# Antibody Fv substitutions against a glutaredoxin family protein

Target, a glutaredoxin family protein: MEKKHVDGEDRGDILIYALSTCGWCRKTKNHLKELGIAFDYIDVDLLQGEESEEVMRTVRRFNEKGSFPTIVINGKHCVVGYDIDKVREILENEPK

Starting Fv, numbered sequentially along each chain: VH: QITLKESGPTLVKPTQTLTLTCTVSGFSLTDANVHWIRQPPGKALEWLGVIYVGGNTDYNAAFMSRLTITKDNSKNQVVLTMNNMDPVDTATYYCARLNPDLGAFDYWGQGTLVTVSS VL: DIQMTQSPSSLSASVGDRVTITCKASQDISFLLAWYQQKPGKAPKLLIYDASNRATGVPDRFSGSGYGTDFTFTISSLQPEDIATYFCQQYLELPRTFGQGTKLEIK

Predicted structure:
Amino acid sequence: MEKKHVDGEDRGDILIYALSTCGWCRKTKNHLKELGIAFDYIDVDLLQGEESEEVMRTVRRFNEKGSFPTIVINGKHCVVGYDIDKVREILENEPK
Amino acid sequence: QITLKESGPTLVKPTQTLTLTCTVSGFSLTDANVHWIRQPPGKALEWLGVIYVGGNTDYNAAFMSRLTITKDNSKNQVVLTMNNMDPVDTATYYCARLNPDLGAFDYWGQGTLVTVSS
Amino acid sequence: DIQMTQSPSSLSASVGDRVTITCKASQDISFLLAWYQQKPGKAPKLLIYDASNRATGVPDRFSGSGYGTDFTFTISSLQPEDIATYFCQQYLELPRTFGQGTKLEIK
Repeated sequence: MEKKHVDGEDRGDILIYALSTCGWCRKTKNHLKELGIAFDYIDVDLLQGEESEEVMRTVRRFNEKGSFPTIVINGKHCVVGYDIDKVREILENEPK
Repeated sequence: QITLKESGPTLVKPTQTLTLTCTVSGFSLTDANVHWIRQPPGKALEWLGVIYVGGNTDYNAAFMSRLTITKDNSKNQVVLTMNNMDPVDTATYYCARLNPDLGAFDYWGQGTLVTVSS
Repeated sequence: DIQMTQSPSSLSASVGDRVTITCKASQDISFLLAWYQQKPGKAPKLLIYDASNRATGVPDRFSGSGYGTDFTFTISSLQPEDIATYFCQQYLELPRTFGQGTKLEIK
């Protein structure tokens, strides 16, 4: 499954699970881009079939509610919803 | 405190190149993105482009063939260059700061009217 | 590009009136919409962001609402100093696009 990439400063492995029409997901992506921070994202609503189901299982391992955005940092830290301050705090404490 | 101010020529002839400078104060160009927006007389505002803190840019596709935005962080200056000016480009030109927490433009320059006529 | 359409294009009202201006987006922009006030010869001033949040220092008589494609801006009790053009702006995506404005005058 292909992740989309936004260029910026490499502050760590940031993966945003999102819906393409979700306002809070767009605000999160926009804010990170404006800060110049690199990240990857997956718009889960654009996936089909087994791929969509597999990604949703992954999301729920980090966030039981399966809500969006779900932001996974360095494969192990999770930020649920629009919370850039928490993302920055995690990156400062566990830089790449 | 936070201020932006546009400066440059107010009269340009058709086909000439317009250069405008936005001088900022009260914040660093390494901390905030600066956008250029214009308003033709009696018409809606038009977004032209942005220069990001890292120096990369995005441009409105309608203008990108003749538009360049650059900056000098040490001089607190963002420069708009627009080639091949035409009378329809007559507008008040603004620079503005985007506040990432708001997602909106919280500070604007006072604007400078640029008239394009022969 | 996302087109923003305002209604009405101009409006005349009395001091104390409730004023309502609408903005329609050509596609779903969620809540990613701002309202600005622009007085003649002046730069725009941010009033509302994220459809309904007042910017710092903006009086309580100004409010916004909406989600998706249909948005409303309201002045609950019009004051003489509110004479201006008001316009919306979407920030879902680039290019940022603006409504054509509503010119507000006092009767």

All structures and binding outcomes here come from a model, and none has been measured.

## CDR-H3 and the light-chain loops

Round 1. Let's talk about heavy L102->G, which is predicted to hurt binding badly. In the parent, here the starting Fv, this CDR-H3 leucine hydrogen-bonds through its backbone to target K27. The variant cannot be placed reliably on the target. Glycine retains the backbone atoms for that bond, so the cost may come from a looser loop. Leucine stays.

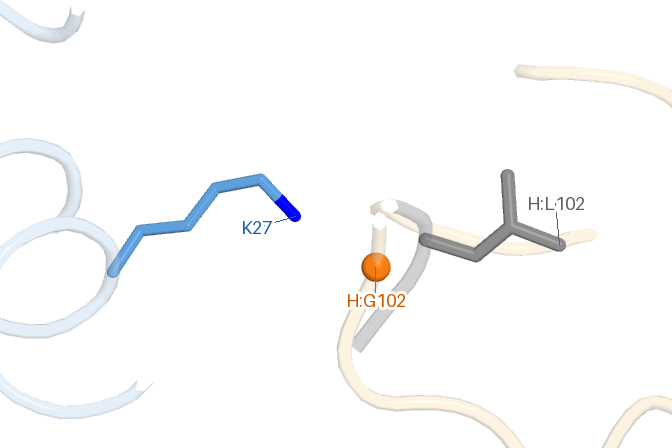
Heavy L102->G overlaid on the parent's pose near target K27, with the old side chain gray, the new residue orange and the target's residues blue. Dashes in these pictures mark polar contacts in a single prediction; a bond that most other predictions lack is treated as absent in the text.

Round 2. Modeling suggests that with light L92->E the Fv loses much of its affinity. The CDR-L3 leucine rests against target R26 and hydrogen-bonds to it through the backbone. Glutamate might seem a natural partner for arginine, but no dependable pose emerges. Nonpolar contact along the arginine side chain may matter more here than an opposite charge.

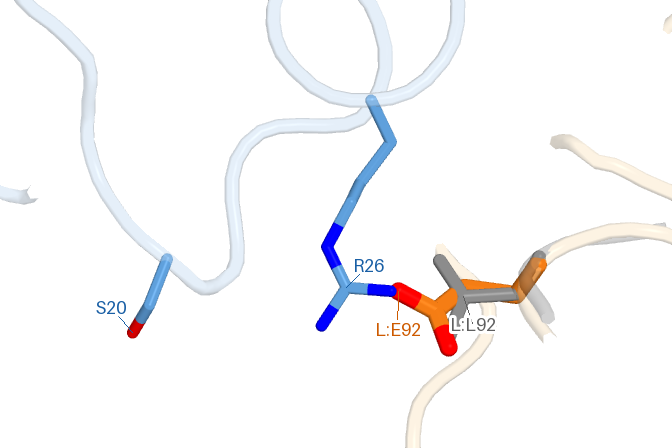
Light L92->E overlaid on the parent's pose, with target S20 and R26.

Round 3. For the heavy P100->K variant, predicted affinity falls steeply relative to the parent. The CDR-H3 proline lies against target H31 and makes a backbone hydrogen bond to it. With lysine the binding mode is uncertain, leaving no new contacts to inspect. A long, positively charged side chain may be hard to accommodate at this spot.

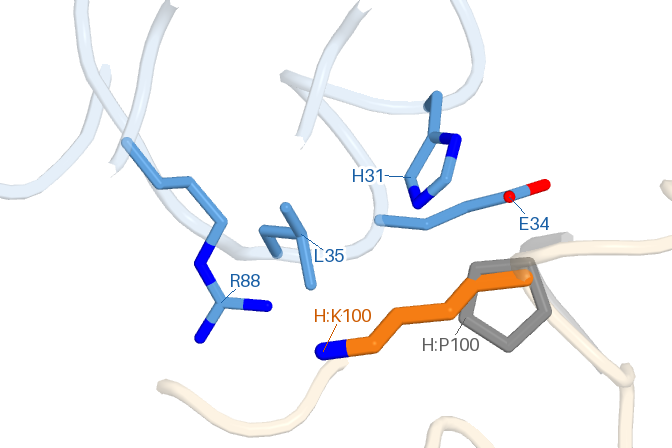
Heavy P100->K overlaid on the parent's pose, with target H31, E34, L35 and R88.

Round 4. Note on light D50->E: modeled binding goes far down. The CDR-L2 aspartate sits against target K27 and forms a salt bridge with it. Glutamate keeps the charge and adds just one methylene, yet the model settles on no clear pose. The extra reach may fit poorly in this parent, but the contacts do not establish why.

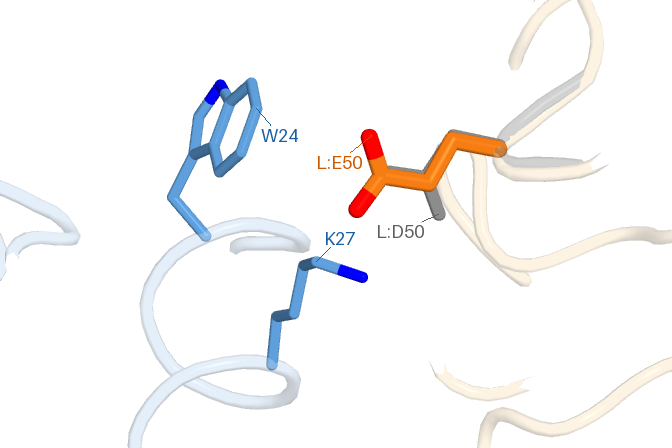
Light D50->E overlaid on the parent's pose, with target W24 and K27.

Round 5. The computed binding outcome for light F31->Y, compared with the parent, is a large loss. The CDR-L1 phenylalanine covers target G23 and W24, where the glycine's lack of a side chain lets a ring approach the helix. The variant has no trustworthy placement. Its added hydroxyl may crowd this patch or lack a polar partner. The starting Fv remains the parent.

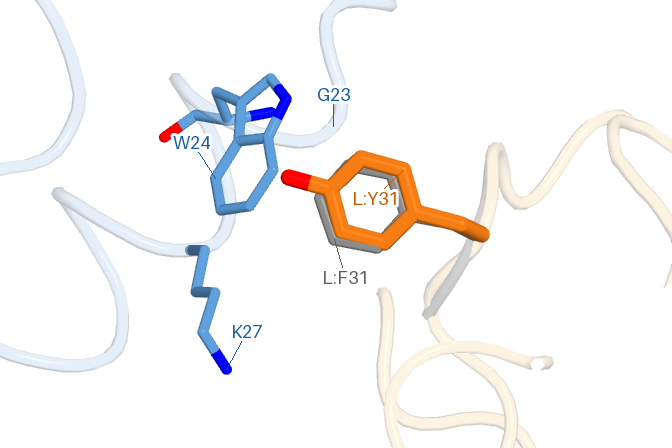
Light F31->Y overlaid on the parent's pose, with target G23, W24 and K27.

## CDR-H3, CDR-L3 and CDR-H1 along the target helix

Round 6. Let's talk about heavy D101->F, which is predicted to help binding. The CDR-H3 aspartate offers only a backbone hydrogen bond to target K27. Phenylalanine keeps that bond and also lies against target H31, and this ring contact plausibly explains the gain. Nearby, heavy P100 picks up contact with target E34, while the backbone bonds from heavy P100 to target H31 and from heavy L102 to target K27 disappear. This variant becomes the parent.

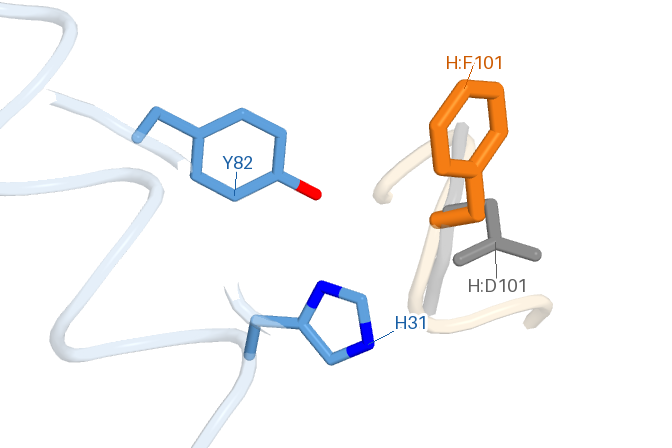
Heavy D101->F, with target H31 and Y82.

Round 7. Modeling suggests that heavy F101->G costs the Fv a great deal of affinity. The ring that meets target H31 is gone, and the complex has no convincing pose. As at heavy position 102, glycine may both remove useful bulk and make the loop too flexible. Phenylalanine stays.

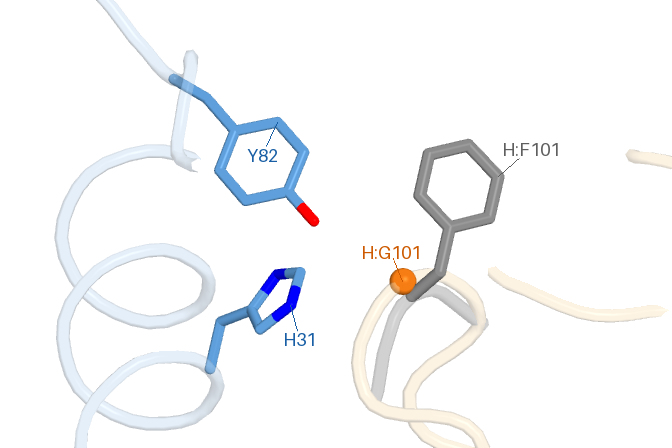
Heavy F101->G, with target H31 and Y82.

Round 8. For the light R96->Y variant, expected affinity drops sharply. This CDR-L3 arginine forms a salt bridge with target E34 in the starting Fv, although in the current parent it only grazes target N30 and E34. Tyrosine instead hydrogen-bonds to the backbone of target T21, and the Fv shifts on the target. The arginine's charge may help set the binding orientation even when its direct contact is slight. It is retained.

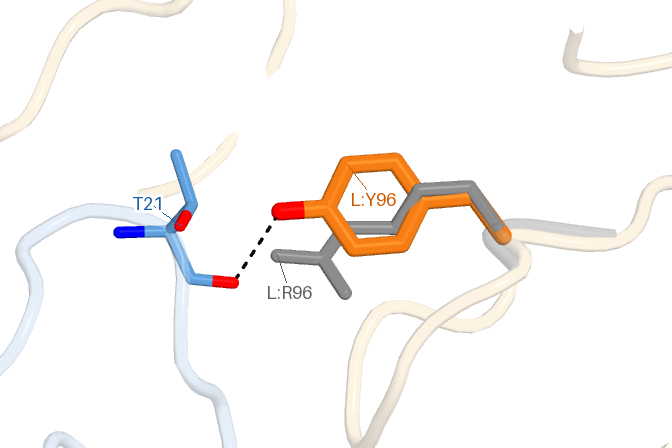
Light R96->Y near target T21, with the parent overlaid on the variant's pose.

Round 9. Note on heavy A32->Y with heavy F101->K: predicted binding goes up. Neither alanine nor tyrosine at heavy position 32, in CDR-H1, holds a lasting contact with the target. Heavy K101 preserves both the backbone bond to target K27 and the contact with target H31, its methylenes presumably standing in for the ring.

Elsewhere, heavy P100 reaches target L35. Light D28 gains a salt bridge and a backbone hydrogen bond to target R26, as light L92 loses its own backbone bond to that residue. The gain cannot be assigned to either substitution alone, and both pass into the new parent.

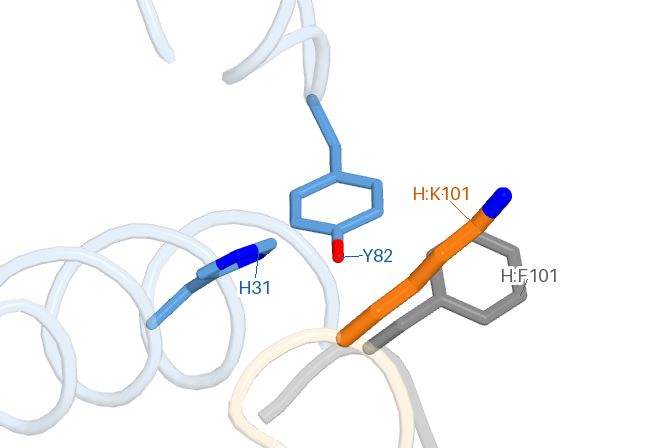
Heavy F101->K, with target H31 and Y82.

Round 10. The modeled binding outcome for heavy N33->S is a gain over the parent. The CDR-H1 asparagine hydrogen-bonds to both the backbone and the side chain of target E34, and serine keeps only the side-chain bond. Its smaller size may let neighboring loops settle closer: heavy Y52 now touches target E34, heavy V53 meets target L35, and heavy L102 recovers its backbone bond to target K27. Light D28 lets go of target R26, and light S30 loses a bond to the backbone of target T21. Serine is carried forward.

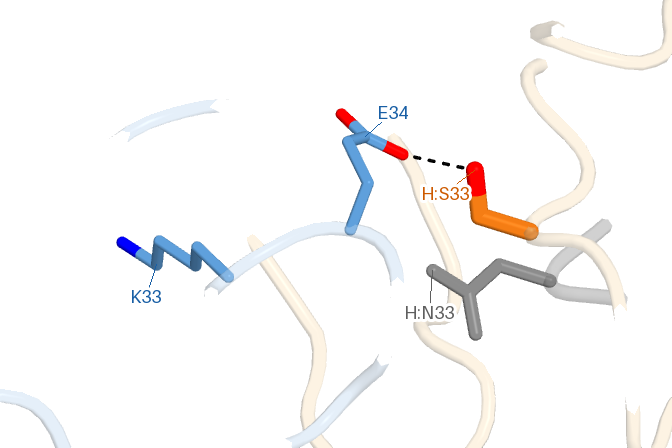
Heavy N33->S, with target K33 and E34.

## The heavy chain around target H31, K33 and E34

Round 11. Let's talk about heavy D58->E, which leaves predicted binding about where it is. Either acid at this CDR-H2 position forms a salt bridge with target K33, whose flexible side chain can probably absorb the difference in length. The parent keeps aspartate.

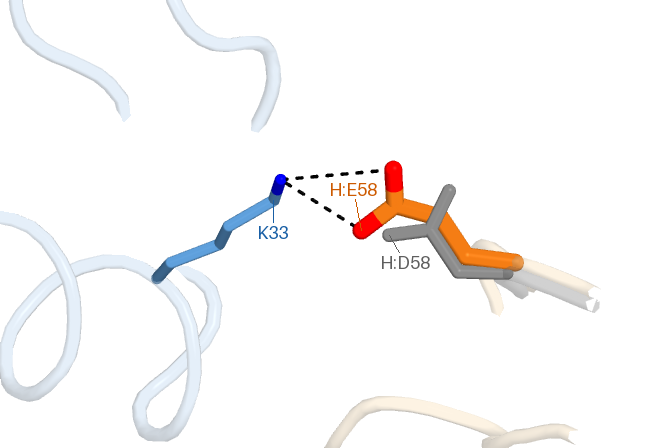
Heavy D58->E, with target K33.

Round 12. Modeling suggests that with heavy D58->Y and heavy P100->N together, the Fv suffers a large loss of affinity. Tyrosine gives up the salt bridge to target K33 and finds no stable contact in return. Asparagine still touches target H31 but lacks the proline's backbone bond to it and its contact with target E34. Light F31 also parts from target K27. The missing charge pair is a plausible cause, though this round cannot separate the two substitutions. Neither is kept.

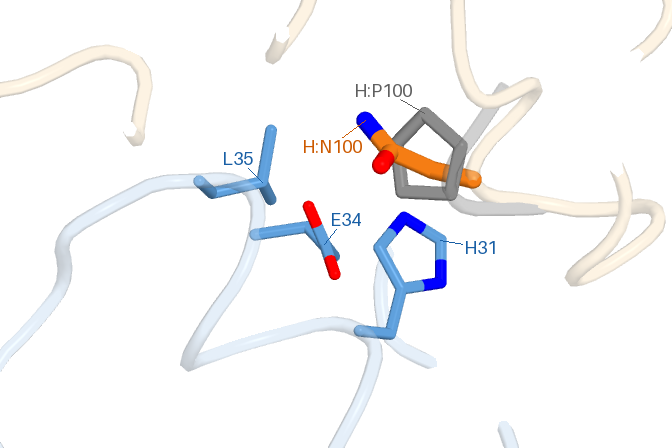
Heavy P100->N, with target H31, E34 and L35.

Round 13. For the heavy P100->G variant, computed affinity stays roughly level. Glycine maintains the backbone bond to target H31 while giving up the proline's packing against target H31 and E34. Target K27 loses its bond with heavy L102 and its contact with light F31. The proline ring thus appears dispensable in this parent, which suggests that the trouble in round 3 lies in what lysine adds. With no gain from glycine, proline stays.

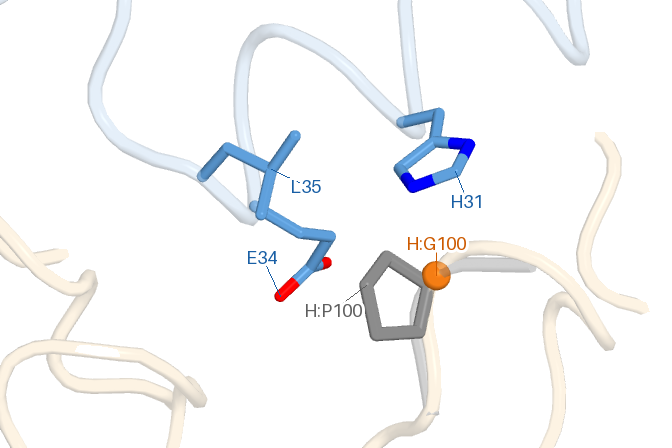
Heavy P100->G, with target H31, E34 and L35.

Round 14. Note on heavy S33->R with heavy D58->Y: predicted binding drops a long way. Arginine bonds to the backbone of target E34 instead of its side chain, and tyrosine again forfeits the salt bridge to target K33. Heavy V53 leaves target L35. Light D28 regains its bonds to target R26, and light S30 its bond to target T21, without making up the difference. Heavy D58->Y is common to this loss and round 12, but a bulky arginine in place of serine could also be responsible. The parent is unchanged.

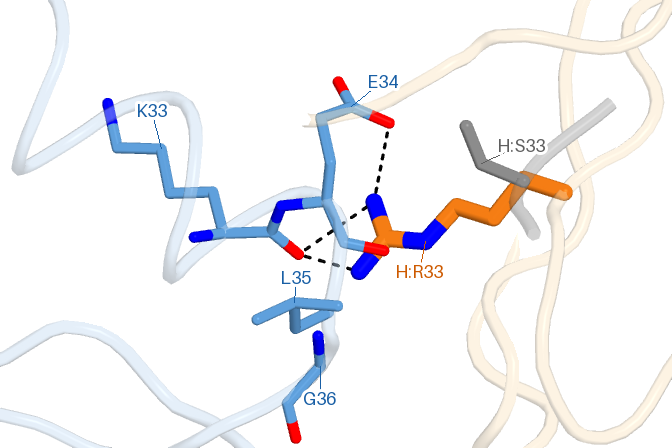
Heavy S33->R, with target K33, E34, L35 and G36.

## Both chains across target G23 to E34

Round 15. The expected binding outcome for light S30->G, set against the parent, is a loss. The CDR-L1 serine only brushes target G23, and glycine makes no persistent contact. So small a change in contacts hardly explains the result, though added flexibility beside light F31 is one possibility. Serine stays.

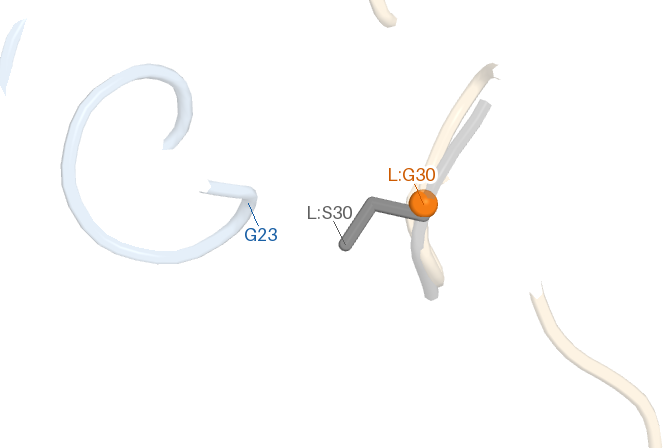
Light S30->G, with target G23.

Round 16. Let's talk about light D50->E with light Y91->H, a pair that makes little difference to modeled binding. Glutamate preserves the packing and salt bridge with target K27, and histidine in CDR-L3 preserves the backbone bond to target N30. Heavy L102 and light F31 lose their contacts with target K27, and light R96 loses its salt bridge to target E34.

The same glutamate is very costly in round 4, so its effect seems to depend on context. Either the accompanying histidine or the heavy-chain substitutions adopted since could account for the difference. The pair is not carried forward.

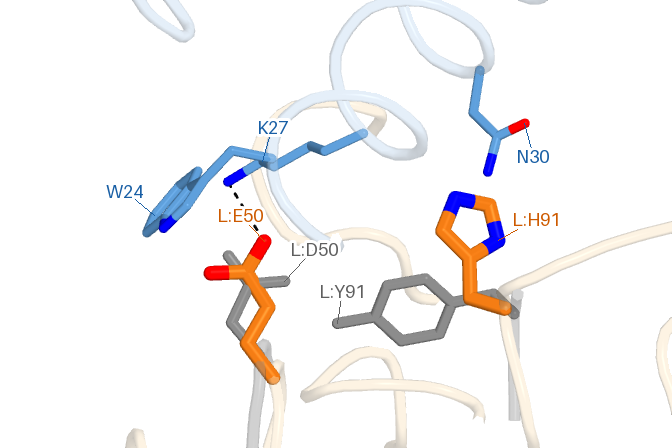
Light D50->E and light Y91->H, with target W24, K27 and N30.

Round 17. Modeling suggests that combining heavy Y52->H with light D50->G greatly reduces affinity. In CDR-H2, histidine lies against target K33 and E34 as tyrosine does, and heavy V53 adds a backbone-to-backbone bond with target E34. Glycine, however, abandons both the packing and the salt bridge with target K27. Heavy L102, light F31 and light R96 lose the same contacts as in round 16, where the cost is negligible. That points toward the missing light-chain acid, although it is not tested alone. Both substitutions are dropped.

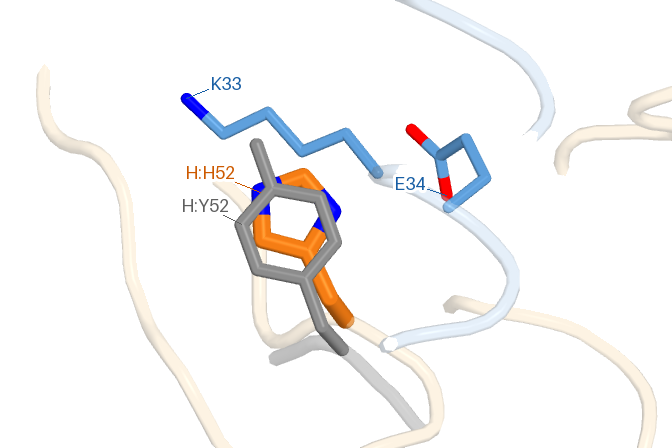
Heavy Y52->H, with target K33 and E34.

Round 18. For the heavy L98->Y variant, predicted affinity falls below the parent's. Both residues sit against target E34 from CDR-H3, but with tyrosine, heavy L102 and light F31 disengage from target K27. Those contacts also vanish in rounds with level outcomes, so they are not a sufficient explanation. The larger ring may crowd the space around target E34. Leucine stays.

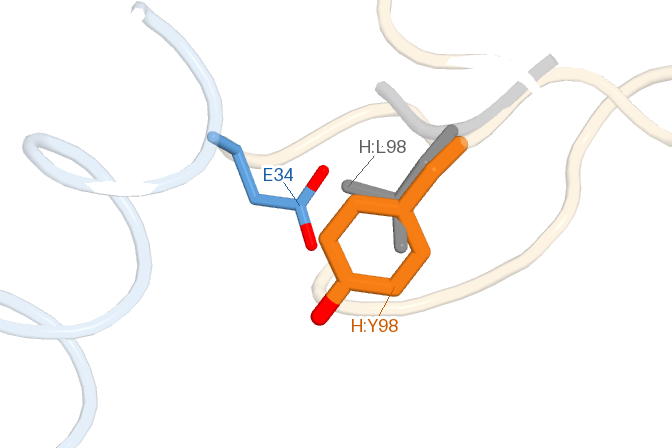
Heavy L98->Y, with target E34.

## The whole interface

The best design overall is the round 10 variant, predicted to bind far better than the starting Fv. It carries heavy A32->Y, heavy N33->S and heavy D101->K, the last by way of phenylalanine.

Its sequence: VH: QITLKESGPTLVKPTQTLTLTCTVSGFSLTDYSVHWIRQPPGKALEWLGVIYVGGNTDYNAAFMSRLTITKDNSKNQVVLTMNNMDPVDTATYYCARLNPKLGAFDYWGQGTLVTVSS VL: DIQMTQSPSSLSASVGDRVTITCKASQDISFLLAWYQQKPGKAPKLLIYDASNRATGVPDRFSGSGYGTDFTFTISSLQPEDIATYFCQQYLELPRTFGQGTKLEIK

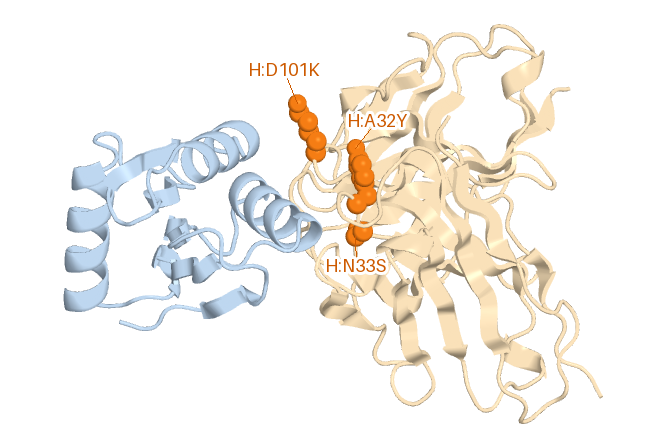
The final complex, with the target pale blue, the Fv pale orange and the side chains that differ from the start as orange spheres.

The predictions favor a binder that matches the charged side chains along the target helix. That means an acid at light position 50 for target K27 and another at heavy position 58 for target K33. Aspartate serves at both, while glutamate is tolerated at heavy 58 and only in some contexts at light 50. Target E34 is best served by light R96, hydrogen bonds from the small heavy S33 and from heavy H35, and packing from heavy Y52 and L98.

Around these polar contacts, the predictions favor nonpolar side chains: light F31 over target G23 and W24, light L32 and L92 against target R26, and heavy V53 against target L35. Backbone hydrogen bonds tie heavy positions 100 to 102 to target H31 and K27, and light position 91 to target N30. Heavy 100 accepts proline or glycine, heavy 102 prefers leucine to glycine, and heavy 101 does best with substantial hydrocarbon, as phenylalanine or as lysine alongside heavy Y32.

The predictions disfavor glycine at heavy 101, heavy 102 and light 30, lysine at heavy 100, glutamate at light 92, and tyrosine at light 31, light 96 and heavy 98. They also argue for keeping the acids that face target K27 and K33, since every variant lacking one is predicted to bind far worse, although each of those carries a second substitution.